# Fitting a nanobody to a DUF4440 protein, one swap at a time

How do you cover a surface that is both oily and charged? This site, on a DUF4440 domain-containing protein from Pseudomonadota, mixes hydrocarbon and methionine side chains with acids and amides. Burying nonpolar groups is generally rewarding, but burying polar ones is costly unless they find new partners.

Target sequence: MLKNKIAYSALLIATFFISFNAHSEEARIENAEERQVMSLINKMTSSLQRGDIEKVMSTYEEGAIVMFEPGMALADREVSAQIFQEMAALKPEVTYSGHEVFIAGNIAMHISPWSMKGKTPDGQEVKQSGLSVAILRRQKDGDWKMIIDNPYASRLEN

Starting nanobody: QVQLVESGGGLVRPGGSLRLSCAASGSSVSDYSMGWYRQAPGKQRELVARILNDDVPFYADSVKGRFTISRDNAKNAVYLQMNSLKPEDTAVYYCNAAPRGGLLVQYWGQGTQVTVSS

In silico complex, binder last:
């Protein structure tokens, strides 16, 4: 008697999970793609914070456009890597205060307010903040890379 | 600390030229990424030109082909040659120094007025 009651309870749970799992699987797939985009952004940021410029550059497509200050967009990969190397010398600590990810086919948009603290080699504190908009493209292997990185998306606001 | 003093501003007619100078003291300009910014009345300060790593220049689209930034380490100075000036180039022009890798920490001059008017 006791064994049969436990079996019925397990069966009811399994039936509920089948229906709920179909809906949850669709939500998990959408969340998984968003997590992949977020993981790429976090890989870039954490690599910059460690000074691993090779890994920073690996998060960008070859011809990616990077804006290093309002109005200064560069597509030159070698110059961009040199600027990232100099930024890493600030020992930056970057914080994101939220994330939005929108995916349309093989293109993703990541939007996040960010802030950064660091120090120059001569000991001066640095602080900055902004609104980041990054555009990413899905690669043939299923990974994501940035094609446009604009941490100054609010530059045209008054 | 680096100290920056701009000069060479003035009144000029459309199509004219001016050369701005930025004299630095207290530190060598070779230790900095040097730039020129401008601010027109009622507008935010905007980048005009910057000398990037190893003297690679960058120009805002609005000035590309008309303006030339240069650095003279021996004179500890940075220059902005402005040609084919337009009324929309009217602004206070500021010299800027950012420590290597530190576009986020910037030292500013007092500014020099450029007025392009008929």
């Amino acid at each position: 008697m006791l064994k049969n009651k436990i079996a019925y309870s397990a069966l009811l749970i399994a039936t509920f999970f089948i229906s709920f799992n179909a809906h949850s699987e669709e939500a998990r797939i959408e969340n998984a793609e968003e997590r992949q985009v977020m993981s790429l952004i976090n890989k870039m940021t954490s690599s910059l914070q460690r000074g691993d410029i090779e890994k920073v550059m690996s998060t960008y497509e070859e011809g990616a456009i990077v804006m290093f200050e309002p109005g200064m967009a560069l597509a030159d990969r070698e110059v961009s890597a040199q600027i990232f190397q100099e930024m890493a010398a600030l020992k930056p600590e970057v914080t994101y205060s939220g994330h939005e990810v929108f995916i349309a086919g093989n293109i993703a948009m990541h939007i996040s307010p960010w802030s950064m603290k660091g120090k120059t080699p001569d000991g001066q504190e640095v602080k900055q903040s902004g609104l980041s908009v990054a555009i990413l493209r899905r690669q043939k292997d299923g990974d994501w890379k940035m094609i446009i990185d604009n941490p100054y998306a609010s530059r045209l606001e008054n | 600390q680096v100290q920056l003093v701009e000069s060479g501003g003035g009144l000029v007619r459309p199509g004219g030229s001016l050369r701005l100078s930025c004299a630095a003291s207290g530190s060598s300009v070779s230790d900095y990424s040097m730039g020129w910014y401008r601010q027109a009345p009622g507008k935010q300060r905007e980048l005009v030109a910057r000398i990037l790593n190893d003297d690679v220049p960058f120009y805002a689209d609005s000035v590309k082909g008309r303006f030339t930034i240069s650095r003279d380490n021996a004179k500890n100075a940075v220059y902005l040659q402005m040609n084919s000036l337009k009324p929309e180039d009217t602004a206070v022009y500021y010299c800027n120094a950012a420590p290597r890798g530190g576009l986020l920490v910037q030292y500013w001059g007092q500014g020099t007025q450029v007025t392009v008017s008929s």

Numbering runs sequentially along each chain rather than following an antibody scheme. All structures and binding effects here come from computer prediction, not from experiments. Each variant makes a single swap in the current lead, the best design so far, and is compared with it. We begin with a nanobody that has no reliable pose on the target.

## 1. What does Gly102 to Arg do?

This swap puts a long, positive side chain in the binder's CDR3 loop. Without a dependable pose, the glycine has no known contacts.

Prediction: The variant ranks worse and is dropped. Its placement stays uncertain, so contacts cannot explain why.

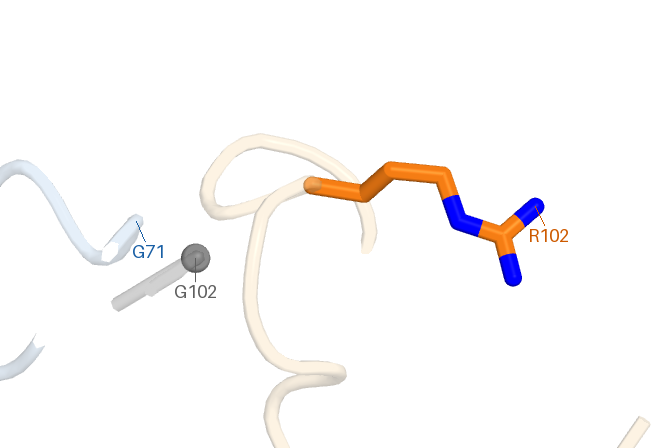
Gly102 to Arg near target Gly71, with the old binder overlaid on the new pose, the old residue gray, the new one orange and the target blue. These views use one predicted model apiece and draw its polar contacts as dashes; only those that persist from model to model count as bonds in the text.

## 2. How does Arg50 to Tyr fare?

Here an aromatic ring replaces a positive charge in CDR2. The arginine's partners are unknown at this stage.

Prediction: The swap is computed to be unfavorable, and Arg50 stays. No trustworthy pose emerges to suggest a reason.

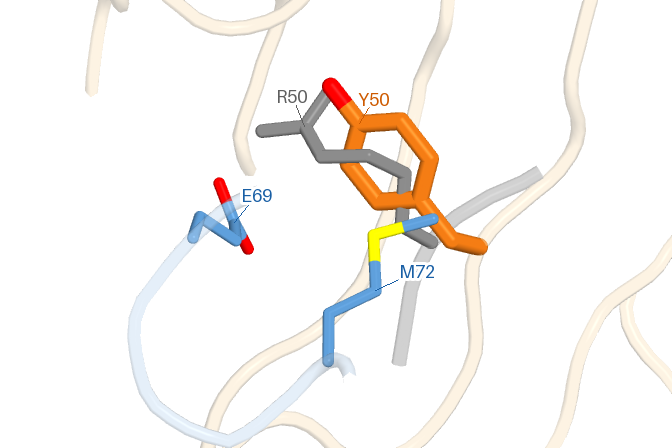
Arg50 to Tyr, with target Glu69 and Met72.

## 3. What about Gly102 to Glu?

The same CDR3 glycine, still without assignable contacts, now becomes an acid.

Prediction: This too is expected to hurt, and the pose remains unresolved. Neither charge tried here improves on glycine, which is retained.

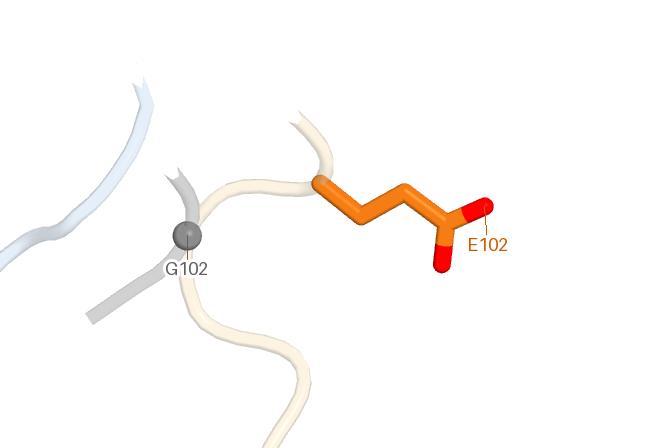
Gly102 to Glu, with the old binder overlaid on the new pose and no target residue near enough to draw.

## 4. Does Arg100 to Lys matter?

This CDR3 swap keeps the positive charge but trades a flat guanidinium for a compact amine. We cannot yet say what the arginine touches.

Prediction: The ranking is essentially unchanged, and the binder still lacks a settled position. Arg100 is kept.

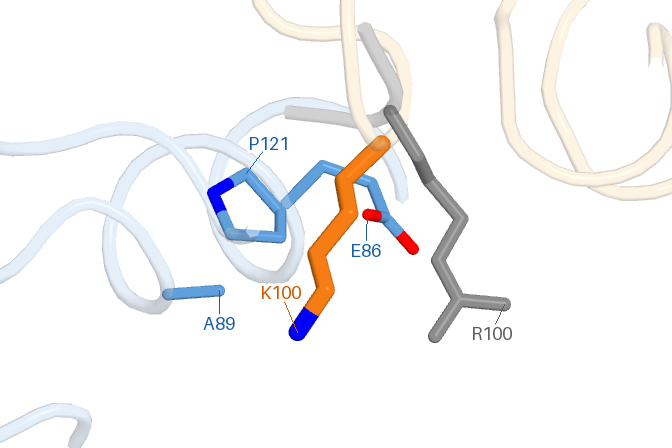
Arg100 to Lys, with target Glu86, Ala89 and Pro121.

## 5. What comes of Val105 to Leu?

A nonpolar CDR3 residue, its contacts also undetermined, grows by one carbon.

Prediction: The effect is computed to be neutral, with docking as uncertain as before. The starting design remains the current lead.

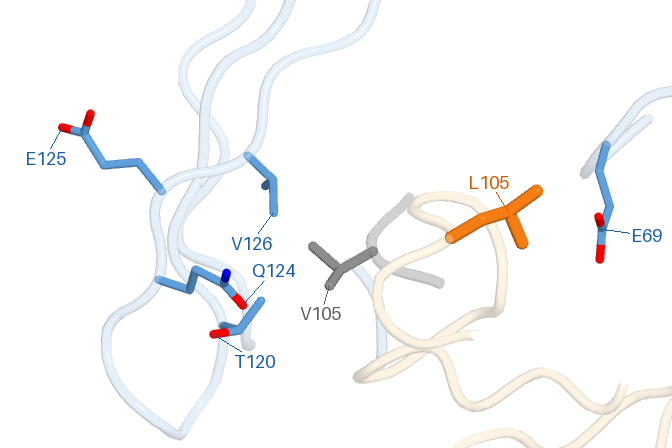
Val105 to Leu, with target Glu69, Thr120, Gln124, Glu125 and Val126.

## 6. What happens with Asn53 to Ser?

In CDR2, an amide with no established partner gives way to a small hydroxyl.

Prediction: This variant ranks better and becomes the current lead. A credible pose appears, with Ser53 hydrogen bonding to Glu86 on a target helix. Serine may sit against that helix more easily than asparagine, though there is no reliable earlier pose for comparison.

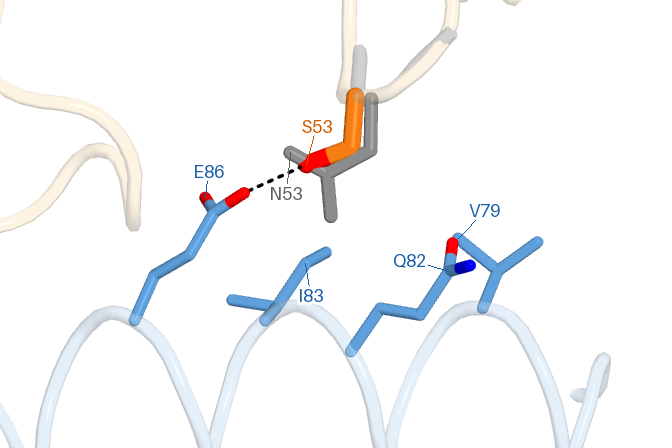
Asn53 to Ser, with target Val79, Gln82, Ile83 and Glu86.

## 7. How does Leu104 to Met compare?

Leu104 in CDR3 rests on a nonpolar patch formed by the target's Leu90, Met116 and Val126. Methionine is similar in size, but unbranched and more flexible.

Prediction: The swap is predicted to destabilize the complex greatly, and is discarded. The pose becomes unreliable, perhaps because the packing depends on leucine's branched shape as well as its oiliness.

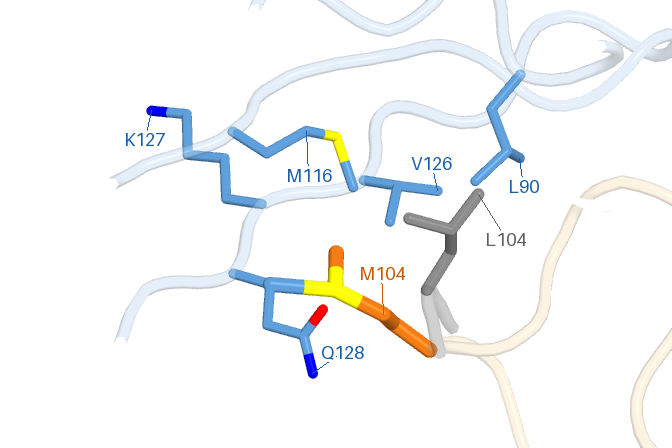
Leu104 to Met, with target Leu90, Met116, Val126, Lys127 and Gln128.

## 8. What follows from Leu103 to Val?

The neighboring CDR3 leucine lies against Phe68 and Glu69 on a target strand. Valine is shorter and branches closer to the backbone.

Prediction: The variant ranks far worse, so Leu103 stays. Again the binder loses its defined placement. Valine may lack the reach to sustain the packing.

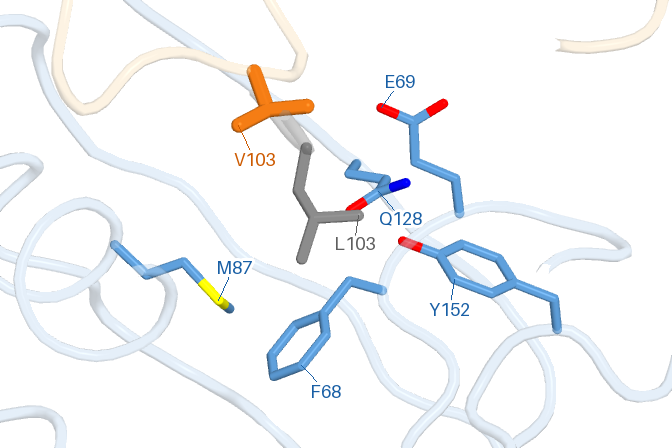
Leu103 to Val, with target Phe68, Glu69, Met87, Gln128 and Tyr152.

## 9. Where does Gly102 to Phe leave us?

In the current lead, Gly102 makes no consistent contact with the target. This swap gives it a large, uncharged ring.

Prediction: The change is computed to be strongly favorable and is carried forward. Phe102 settles against the target's Leu90, Met116, Gly118, Lys119 and Val126, while binder Leu104 picks up target Tyr152. The likely gain is burial of nonpolar surface, for which arginine and glutamate are less suited, although those were tried before Ser53 was in place.

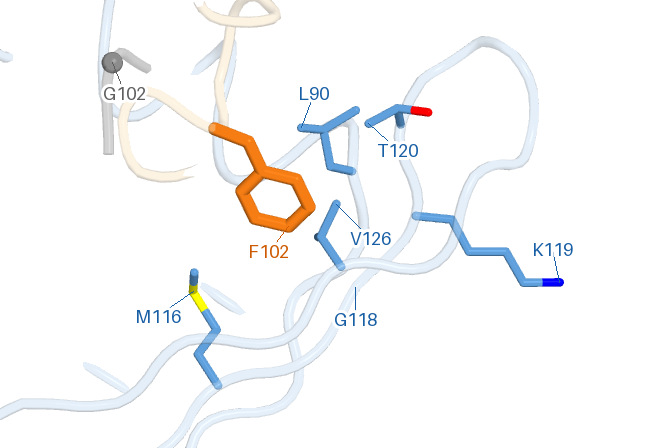
Gly102 to Phe, with the old binder overlaid on the new pose, beside target Leu90, Met116, Gly118, Lys119, Thr120 and Val126.

## 10. What is the effect of Asp54 to Asn?

Asp54 in CDR2 hydrogen bonds to the target's Gln82. Asparagine preserves its shape but removes its charge.

Prediction: The swap is expected to hurt badly, and Asp54 is retained. The hydrogen bond survives, but binder Leu52 loses target Met72 and Leu74. In CDR3, Phe102 adds target Lys117 and Gln128, and Leu103 adds Glu69. The acid may help seat CDR2, though the local contacts do not explain so large a drop.

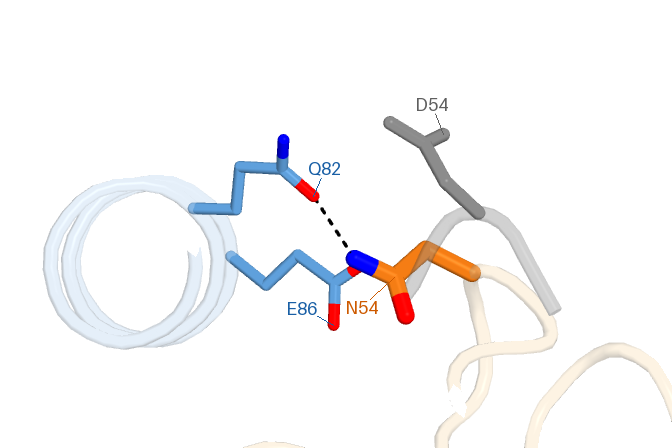
Asp54 to Asn, with target Gln82 and Glu86.

## 11. Does Phe102 to Tyr change anything?

The binder's Phe102 covers the target patch around Leu90, Met116 and Val126. Tyrosine adds a hydroxyl to the ring.

Prediction: The two rank about equally, so phenylalanine stays. Tyr102 touches the same residues, while binder Leu104 loses target Gln128. The shared ring appears to do the work.

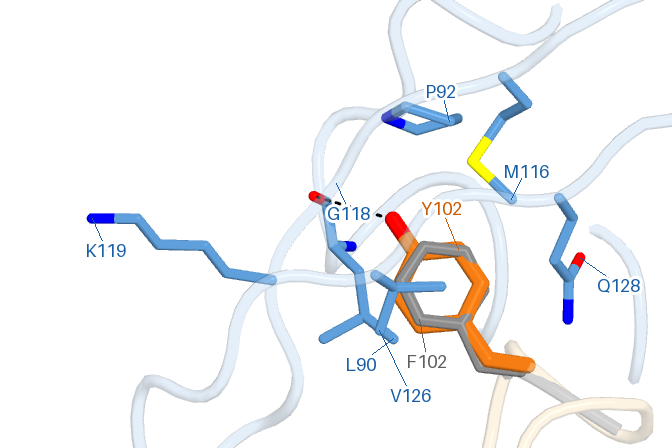
Phe102 to Tyr, with target Leu90, Pro92, Met116, Gly118, Lys119, Val126 and Gln128.

## 12. How does Gln106 to Tyr play out?

Gln106 in CDR3 hydrogen bonds to the target's Glu69. Tyrosine is also a hydrogen bond donor, but larger and stiffer.

Prediction: This swap is predicted to stabilize the complex and joins the current lead. Tyr106 keeps the Glu69 bond while the loop rearranges. Binder Phe102 leaves target Leu90 and Met116 for Glu69 and Met72, and Pro99 loses target Thr120. In CDR2, Leu52 gains target Val79. The benefit may come from this repacking, since position 106 keeps the same partner.

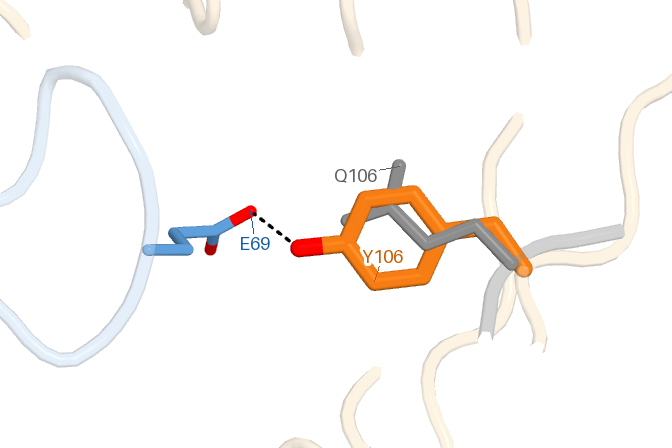
Gln106 to Tyr, with target Glu69.

## 13. What does Phe58 to Tyr bring?

Phe58 in CDR2 leans on the target's Met72 and Leu74. The swap gives its ring a polar tip.

Prediction: It is expected to make little difference and is not adopted. Tyr58 keeps Met72, loses Leu74 and hydrogen bonds to the target backbone at Gly71 and Ala73. The new bonds may merely offset the lost packing and the cost of shedding water.

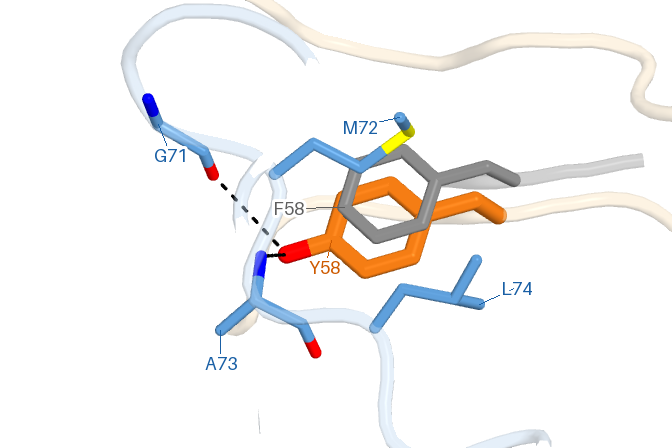
Phe58 to Tyr, with target Gly71, Met72, Ala73 and Leu74.

## 14. And Leu52 to Ile?

Leu52 in CDR2 nestles among the target's Met72, Leu74 and Val79. Isoleucine moves the branch point without changing size.

Prediction: The ranking holds level, and leucine remains. Ile52 keeps those partners and adds target Ile83, suggesting that this pocket accepts either shape.

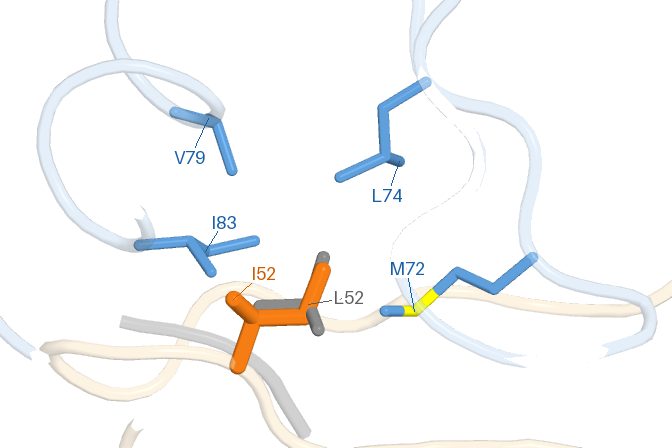
Leu52 to Ile, with target Met72, Leu74, Val79 and Ile83.

## 15. What results from Leu103 to Gln?

In the rearranged CDR3, Leu103 now occupies the target's Leu90, Met116 and Val126 patch. Glutamine brings a polar amide to that position.

Prediction: The swap is computed to be highly unfavorable and is set aside. Gln103 only grazes target Phe68 and Ile83. Binder Phe102 returns to the vacated patch, giving up target Glu69, Met72 and Ile83. Together with the valine result, this suggests that position 103 needs both reach and nonpolar character.

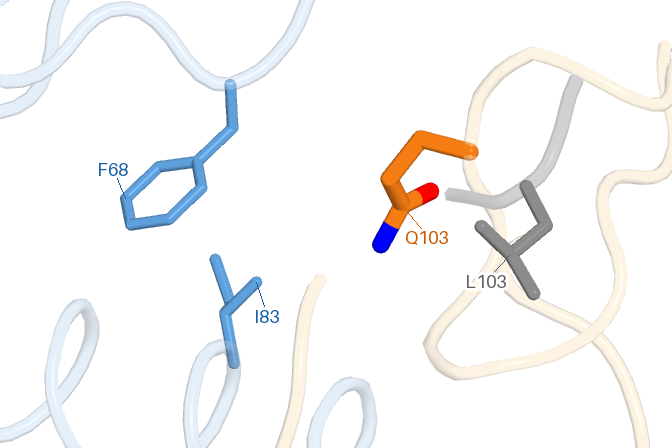
Leu103 to Gln, with the old binder overlaid on the new pose, beside target Phe68 and Ile83.

## 16. How does Ser53 to Lys turn out?

The binder's Ser53 touches target Gln82 and hydrogen bonds to Glu86. Lysine places a long, positive side chain near that acid.

Prediction: The variant ranks about the same, so serine stays. Lys53 merely brushes both residues. Binder Leu52 and Val56 lose target Val79, and Asp54 loses its Gln82 bond. Meanwhile, binder Gln44, Leu103 and Leu104 gain target Leu156, Met87 and Val126, respectively. These shifts may cancel, and serine's hydrogen bond seems dispensable.

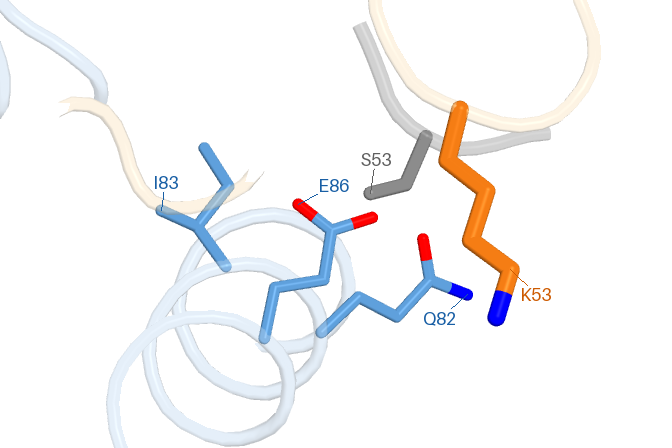
Ser53 to Lys, with target Gln82, Ile83 and Glu86.

## 17. What happens with Phe58 to Leu?

The binder's Phe58 still lies on target Met72 and Leu74. Leucine is also nonpolar, but smaller and not aromatic.

Prediction: This variant ranks far worse and is not kept. No dependable pose remains. Since tyrosine is tolerated here, a broad, flat ring is probably what matters.

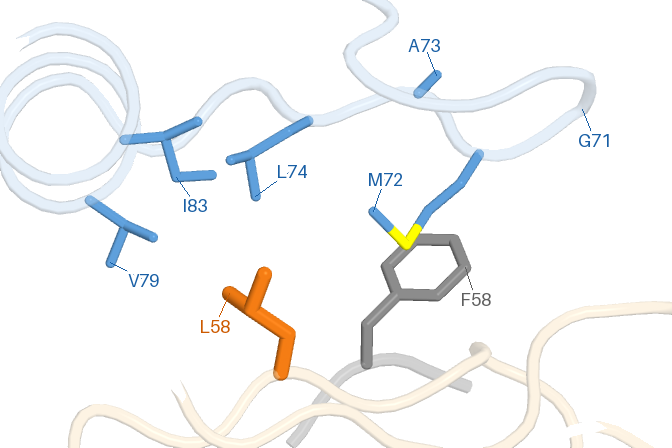
Phe58 to Leu, with target Gly71, Met72, Ala73, Leu74, Val79 and Ile83.

## What this target wants

The best design is variant 12, carrying Asn53 to Ser, Gly102 to Phe and Gln106 to Tyr. It ranks far better than the start and has a confidently predicted interface.

Final nanobody: QVQLVESGGGLVRPGGSLRLSCAASGSSVSDYSMGWYRQAPGKQRELVARILSDDVPFYADSVKGRFTISRDNAKNAVYLQMNSLKPEDTAVYYCNAAPRGFLLVYYWGQGTQVTVSS

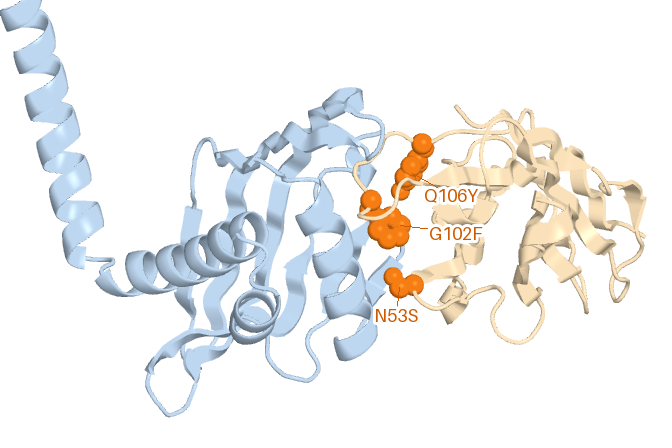
The final complex, with the target pale blue, the binder pale orange and side chains that differ from the start as orange spheres.

The predictions favor substantial nonpolar side chains in CDR3. An aromatic at 102 serves well, with phenylalanine ending up against target Phe68, Glu69, Met72 and Ile83. Leu103 covers target Leu90, Met116 and Val126, Leu104 meets Gln128 and Tyr152, and Val105 also touches Val126. In CDR2, the target surface around Met72 and Leu74 suits leucine or isoleucine at 52 and an aromatic at 58, with binder Val56 resting on target Val79.

The target's polar groups get matching partners. Glu69 forms a salt bridge with binder Arg50, accepts hydrogen bonds from Tyr106 and framework Tyr37, and packs against framework Leu47. Target Glu86 pairs with binder Arg100 and Ser53, although lysine is tolerated at 53, and at 100 in the starting design. Target Gln82 hydrogen bonds to binder Asp54.

The predictions argue against tyrosine at 50 and a charge at 102, both judged without a reliable pose. They weigh more heavily against neutralizing Asp54, removing the ring at 58, shortening Leu103 or making it polar, and putting methionine at 104. On this surface, they favor preserving each side chain's shape and charge where it fits, because even a conservative swap can unsettle the modelled complex.